Biochemist: The target is a GAF domain-containing protein from Oscillatoriales, with this sequence: MSGDRLQTIVNRLTERLKRDVLIEKSLYDIREVVQSDRAVLYYFYRQWQGRVTCEMLSAIELSILGSTGPDECFNDEYAALYEAGRVRAITDIETEPIHQCHRLFLRSLKVRANLVVPILTKKGLWGLLVAHQCSGPRTWLRSDIEFMQQQADNIAMSPTVQDS

The starting nanobody, numbered sequentially along its chain, is: QVQLVESGGGLVQPGGSLRLSCAASGFTSDDYQFYWVRQAPGKGPEWLSHMALGSSYTKYTDSVKGRFTISRDNAKNTLYLQMNSLKPDDTAVYYCVAENFFAPDNMYWGQGTQVTVSS

Predicted complex (target, then binder):
């Protein structure tokens, strides 16, 4: 598939995702229940290349809409773990023993704490559902993880996600 | 210290069933997620399923969905992998793996148990 055709398809899907009311409600509910600074939907438009397509924020200056990633150290092994269902929680990117490329990526987005759950469809790892704390370190709770996993499953059932 | 011991592997005919066990010890909290992973001869590891301790959340890869079921017995601190409709392609060493949600990349592996599916 040519680069121009792929870009057109991704742009059209991104606009549909931004207007999906189930996705919007799920991100809103994450902000209300988890109380994170960001709730973002991270869509993989190409194998392990993704974009923030939807967000809910505590403040508009925290917006990262349209940001690309994941960081350069994301590889097939990490993808396989998330495809299996892996959850990853980082209380403080400055003190946790994480890869430097991952730390630098998160720092560039002003992230201090990070909670990631996979969005899984019949076709595999569709994307990531992510909560960020930007204001400081954040201890994530088991209930935060469970709620995020529920929201990821709801999003995966969206017609927009199913058709993509 | 976290320790995982798999058992229940063996030789089985195609179409047969096995149940693998993973006895877990050394856990001080319910903050661990668990995986079953297999490694076939000449292939890389395949992460089959995921389960979080203290939660009903479970996920399976497509290669085993509908045939394999992960479960656990909290009283025995043991995870299970029920494998039905086994195929020769399921032949592998099967491992149980534990990872703390809040301290990722610190994974604990069992020794593995061999499953061979052959007529």

Structural biologist: The structures and binding effects here are model predictions, so experiments might show something different.

Biochemist: What does p.Tyr35Trp + p.Leu53Arg + p.Ser55Ala + p.Glu99Phe do to the nanobody?

Structural biologist: It is predicted to weaken binding severely. In the starting design, Tyr35 rests against the target's Leu81 and Arg86, and Glu99 forms a salt bridge with that arginine. Phenylalanine cannot pair with a charge that way, but the mutant has no reliable modelled placement, so the cause is uncertain.

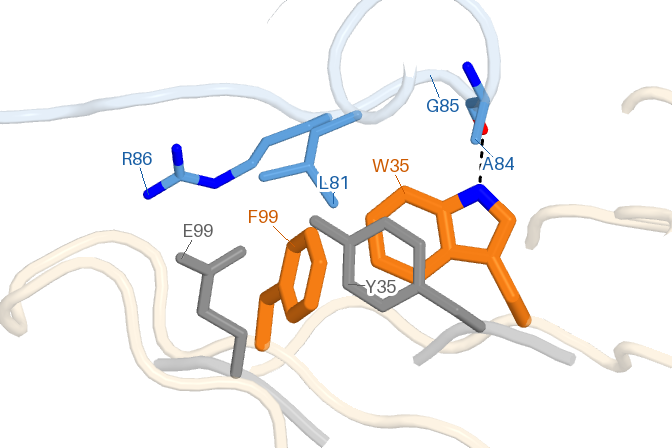
Replacements p.Tyr35Trp and p.Glu99Phe near target Leu81, Ala84 and Arg86, with old side chains gray, new ones orange and target residues blue. Only one of the repeated predictions is pictured each time, with dashes for its possible hydrogen bonds; the discussion ignores those that don't recur across predictions.

Biochemist: And p.Tyr35Phe + p.Phe102Tyr?

Structural biologist: This scores level with the starting design, which remains the current lead. Phe35 keeps target Arg86 and trades Leu81 for Ala84. Tyr102, in CDR3, adds a hydrogen bond to the backbone of target Trp140 but loses touch with Arg142. Gains and losses may cancel.

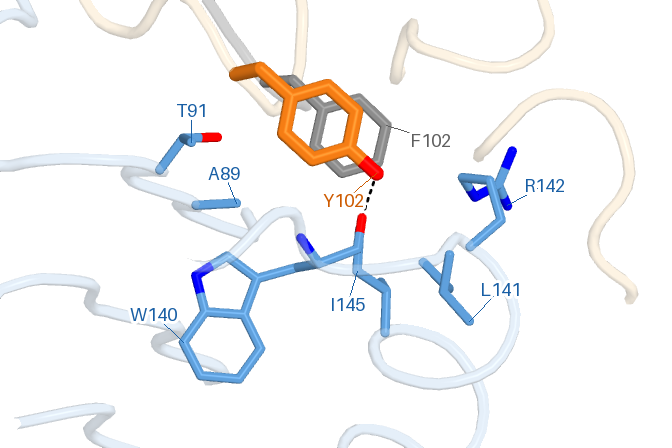
Replacement p.Phe102Tyr beside target Ala89, Trp140, Arg142 and Ile145.

Biochemist: How does p.His50Thr fare?

Structural biologist: It is predicted to impair binding. His50, in CDR2, lies against target Ala84 and Gly85 and hydrogen-bonds to the Gly85 backbone. Threonine touches both residues but loses the bond, probably because it is too short to reach.

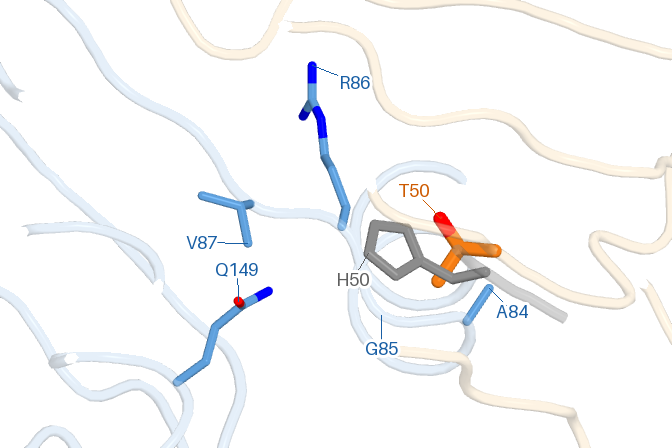
Replacement p.His50Thr beside target Ala84, Gly85 and Arg86.

Biochemist: What about p.Tyr35Ile + p.Phe101Leu?

Structural biologist: The pair scores far below the current lead. It removes the ring against target Leu81 and Arg86, along with the CDR3 ring against target Val87, Arg142 and Ile145. No trustworthy complex emerges to show which loss matters.

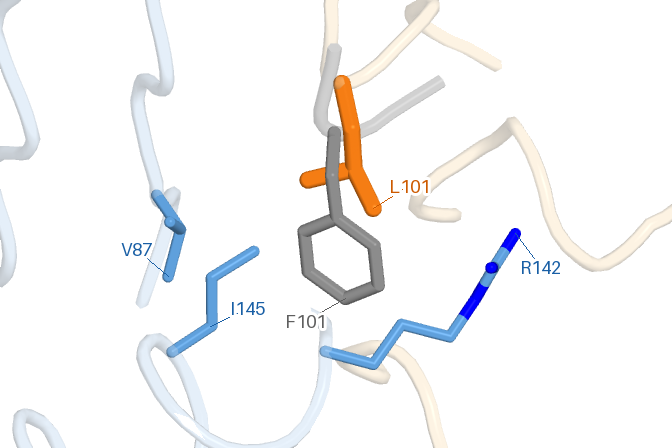
Replacement p.Phe101Leu near target Val87, Arg142 and Ile145.

Biochemist: What happens with p.Asp31Trp + p.Ser55Asn?

Structural biologist: Binding is predicted to weaken sharply. Both original residues only graze target Arg142. Trp31, in CDR1, now lies against Arg142 and Ile145, while Asn55 makes no lasting contact. The binder's Phe101 loses Arg142 and its Phe102 loses Ile145, so the tryptophan may be competing for surface that CDR3 already covers.

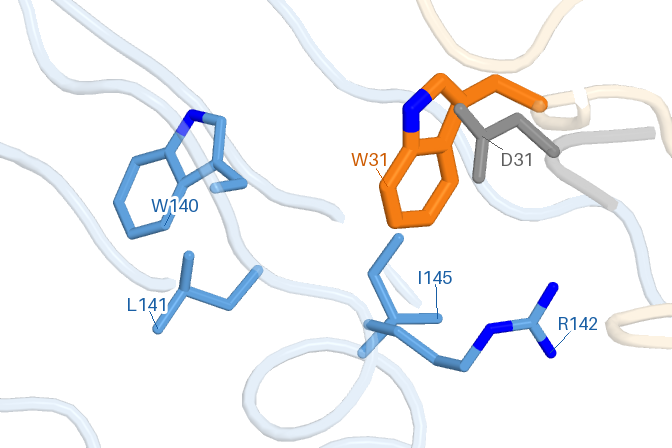
Replacement p.Asp31Trp near target Trp140, Arg142 and Ile145.

Biochemist: And p.Asp105Gly?

Structural biologist: It scores below the current lead. Asp105, in CDR3, forms salt bridges with target Arg86 and Arg88, whereas glycine merely brushes Arg86. Losing those interactions with nothing in their place is the likely cost.

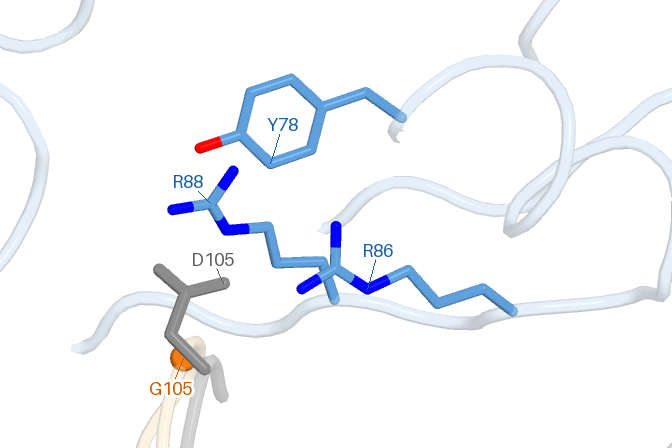
Replacement p.Asp105Gly near target Tyr78, Arg86 and Arg88.

Biochemist: What does p.Phe101Leu + p.Asp105Gly give?

Structural biologist: This is also predicted to impair binding. The salt bridges from binder position 105 vanish again. Leu101 keeps target Val87 and a backbone hydrogen bond with Ala89, but no longer reaches Arg142 or Ile145. Since the glycine is unfavorable alone, the leucine need not be responsible.

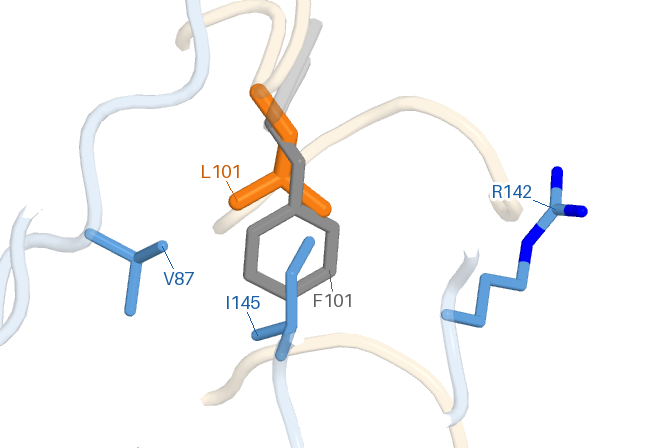
Replacement p.Phe101Leu with target Val87, Arg142 and Ile145.

Biochemist: How about p.Ala52Ile + p.Tyr57Arg?

Structural biologist: Together they are predicted to strengthen binding, and this mutant becomes the current lead. In CDR2, Arg57 preserves the tyrosine's contact with target Gln149 and adds a salt bridge to Asp153 on the same helix. Ile52 lightly touches target Val87 and Ile145, where alanine had no stable contact. Charge pairing and better filling could both contribute.

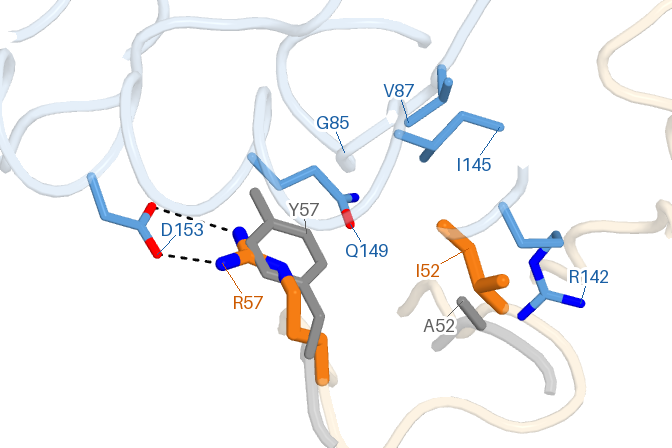
Replacements p.Tyr57Arg and p.Ala52Ile near target Val87, Ile145, Gln149 and Asp153.

Biochemist: What comes of p.Tyr35Lys + p.Phe101Arg?

Structural biologist: It scores far below the current lead, and the binder cannot be placed with confidence. The original rings touch target Leu81 and Val87, with Arg86 and Arg142 alongside. Positive charges plausibly suit neither the hydrophobic residues nor the arginines.

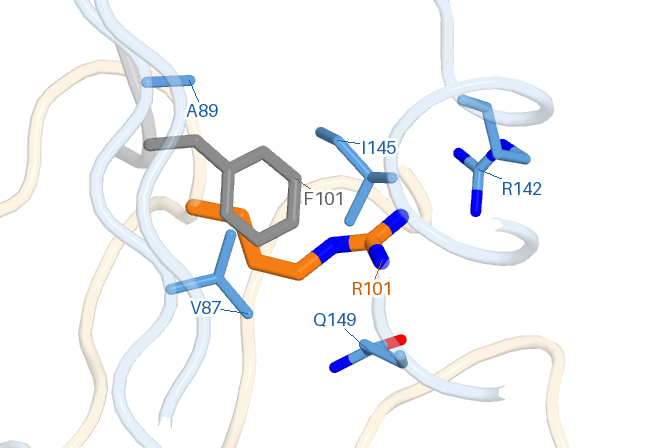
Replacement p.Phe101Arg near target Val87, Arg142 and Ile145.

Biochemist: And p.His50Gln + p.Ser55Asn + p.Arg57Trp + p.Pro104Ser?

Structural biologist: That set is predicted to weaken binding. Gln50 retains the bond to target Gly85, while Asn55 and Ser104 form hydrogen bonds to target Gln149 and Arg88. However, Trp57 gives up the salt bridge to target Asp153, which the binder's Lys59 takes over, and serine lacks proline's rigidity against Arg88. The contacts don't single out a cause.

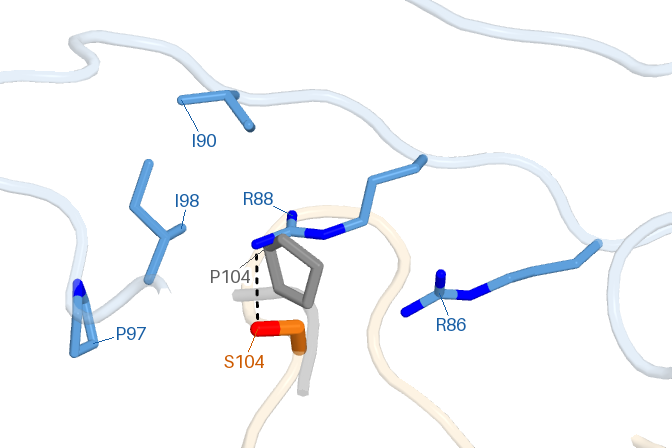
Replacement p.Pro104Ser near target Arg88, Ile90 and Pro97.

Biochemist: What does p.Phe102Tyr do by itself?

Structural biologist: It is predicted to improve binding and is carried forward into the current lead. The ring still rests against target Ala89 and Trp140, and the added hydroxyl can bond to the Trp140 backbone. The binder's Ala103 also gains contact with target Pro97. Adding a polar anchor while keeping the ring probably helps.

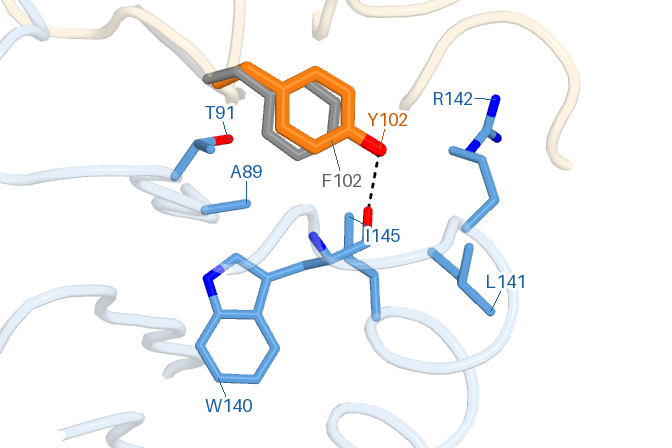
Replacement p.Phe102Tyr with target Ala89, Thr91 and Trp140.

Biochemist: How does p.Ile52Ala + p.Gly54Leu + p.Arg57Lys + p.Glu99Tyr compare?

Structural biologist: A steep loss of binding is predicted, with no dependable structure to inspect. The mutant shortens the side chain touching target Val87, adds bulk near Arg142, changes the partner of Asp153 and removes an acid paired with Arg86. Any of these could matter, though an aromatic residue at binder position 99 again accompanies an unresolved complex.

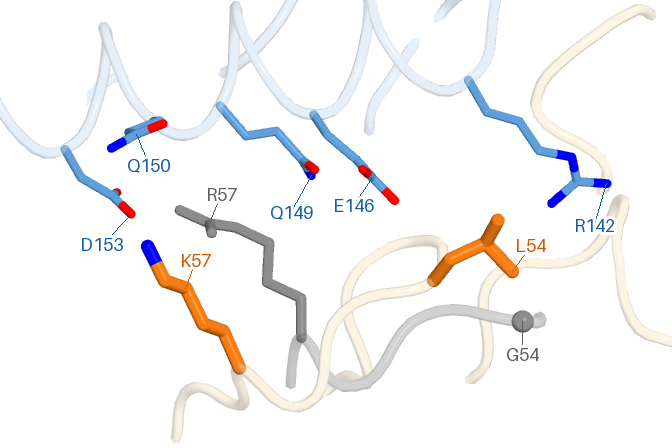
Replacements p.Gly54Leu and p.Arg57Lys near target Arg142, Gln149 and Asp153.

Biochemist: What about p.Tyr35Trp + p.Asp105Thr?

Structural biologist: Predicted binding is essentially unchanged, and the current lead stays. Trp35 loses target Leu81 but keeps Arg86 and hydrogen-bonds to the Ala84 backbone. Thr105 gives up the salt bridges to target Arg86 and Arg88, and its backbone partner shifts from His99 to Pro97. The new bonds may offset the losses, so the aspartate appears dispensable in this combination.

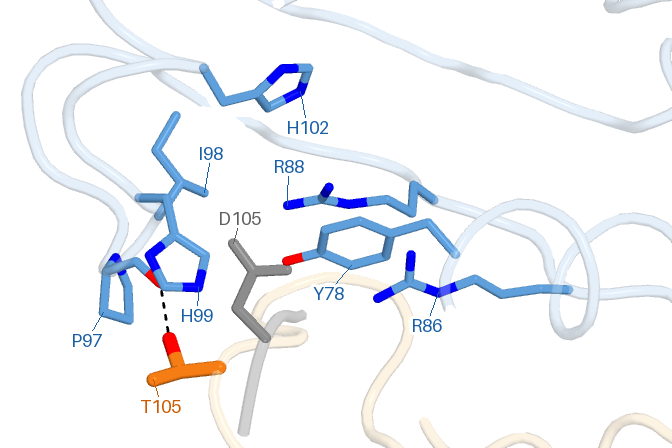
Replacement p.Asp105Thr near target Arg86, Arg88, Pro97 and His99.

Biochemist: And p.Leu53Phe + p.Tyr102Phe?

Structural biologist: This scores below the current lead. Binder position 53 keeps its backbone hydrogen bond to target Arg142, but Phe102 cannot bond to Trp140, and the binder's Asp105 loses its bridge to Arg86. That fits the earlier benefit of tyrosine, although Phe53 may contribute.

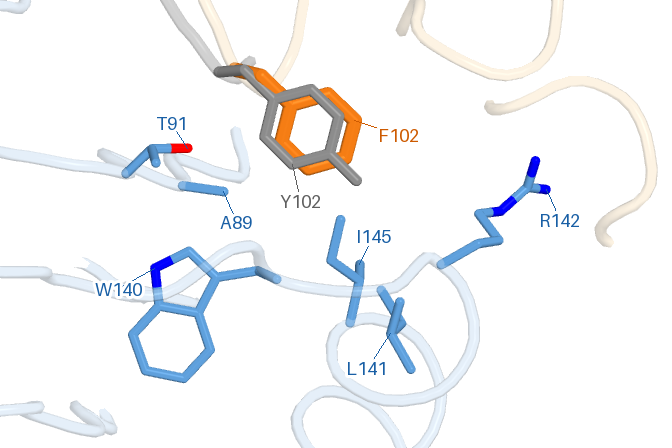
Replacement p.Tyr102Phe beside target Ala89, Thr91 and Trp140.

Biochemist: What is the effect of p.Leu53Met?

Structural biologist: It scores about the same as the current lead and is not kept. This CDR2 position binds target Arg142 through its backbone, which methionine does equally, so the side chain probably matters little here.

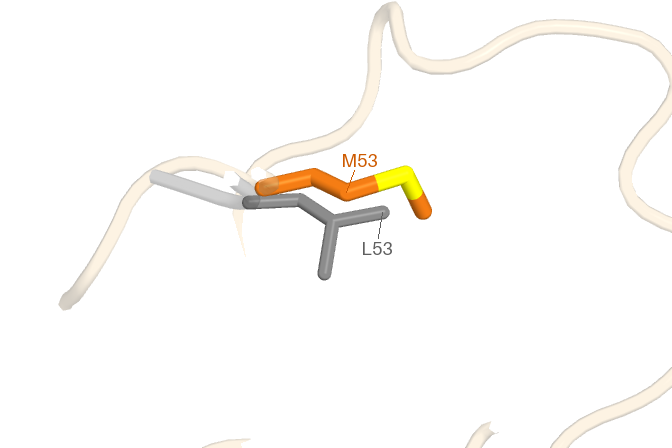
Replacement p.Leu53Met, with no target residue near enough to be drawn.

Biochemist: What happens with p.Phe34Tyr + p.Leu53Gly + p.Phe101Leu + p.Ala103Ser?

Structural biologist: The combination is predicted to strengthen binding, and all four replacements enter the current lead. Ser103 stays against target Pro97 and adds a hydrogen bond to Glu96. Leu101 keeps target Val87 and Ala89 but releases Arg142 and Ile145. The binder's Tyr102 picks up Ile145 while losing its Trp140 bond. Gly53 preserves the backbone bond to target Arg142, and position 34 makes no lasting contact either way. The serine is a plausible contributor, but its effect is not isolated.

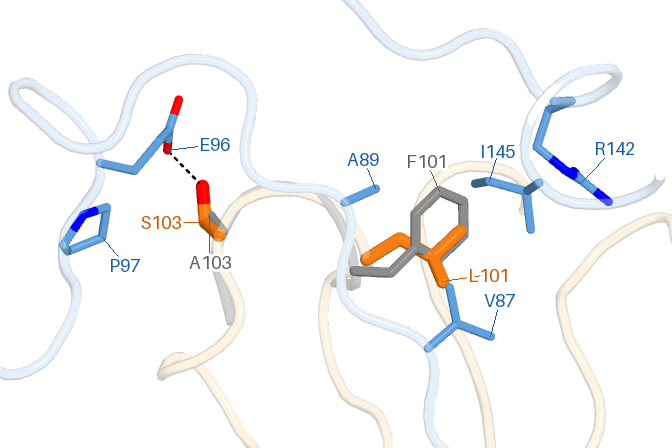
Replacements p.Phe101Leu and p.Ala103Ser near target Val87, Ala89, Glu96 and Pro97.

Biochemist: And p.His50Phe + p.Ser55Gly + p.Glu99Asp + p.Asp105Tyr?

Structural biologist: It is predicted to impair binding greatly. Phe50 loses the hydrogen bond to target Gly85. Tyr105 lies along target Pro97, Ile98 and His99, but forfeits the Arg88 salt bridge and the His99 backbone bond. Asp99 still pairs with target Arg86, and Gly55 scarcely meets the target. Exchanging polar anchors for bulky rings may explain the drop.

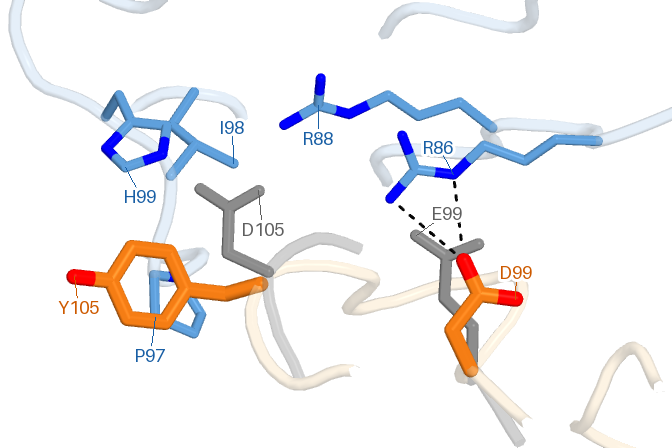
Replacements p.Asp105Tyr and p.Glu99Asp near target Arg86, Arg88, Pro97 and His99.

Biochemist: Which design comes out best overall?

Structural biologist: It carries p.Phe34Tyr + p.Ala52Ile + p.Leu53Gly + p.Tyr57Arg + p.Phe101Leu + p.Phe102Tyr + p.Ala103Ser, scores far above the starting design and has a confidently modelled interface. Its sequence is: QVQLVESGGGLVQPGGSLRLSCAASGFTSDDYQYYWVRQAPGKGPEWLSHMIGGSSRTKYTDSVKGRFTISRDNAKNTLYLQMNSLKPDDTAVYYCVAENLYSPDNMYWGQGTQVTVSS

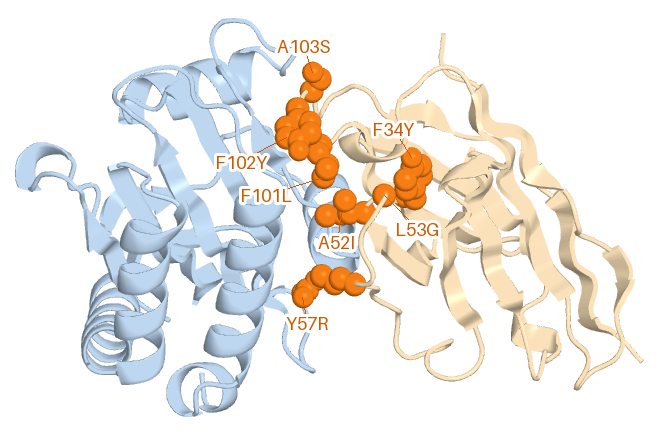
The final complex, with the target pale blue, the binder pale orange and side chains that differ from the start as orange spheres.

Biochemist: So what does this target want from a binder?

Structural biologist: The predictions favor complementary charges: binder Glu99 and Asp105 facing target Arg86 and Arg88, and binder Arg57 facing target Asp153. They also favor side chains that reach the target's backbone, notably the binder's His50 at Gly85.

For nonpolar contact, they favor an aromatic residue at binder position 35 near target Leu81 and Ala84, and Ile52 with Leu101 or Phe101 against target Val87. Tyrosine is preferred at binder position 102, beside target Ala89, although its hydrogen bond does not persist in the best design. Binder Ser103 and Pro104 fit against the target's Glu96 to Ile98 loop, while position 53 contributes through its backbone.

Avoid shortening the binder's His50 to threonine or stripping Asp105 to glycine. On weaker evidence from combined replacements, also avoid positive charges at binder positions 35 and 101, aromatics at 99 and bulk at 31. Extra contact seems to help little when it displaces interactions the binder already makes.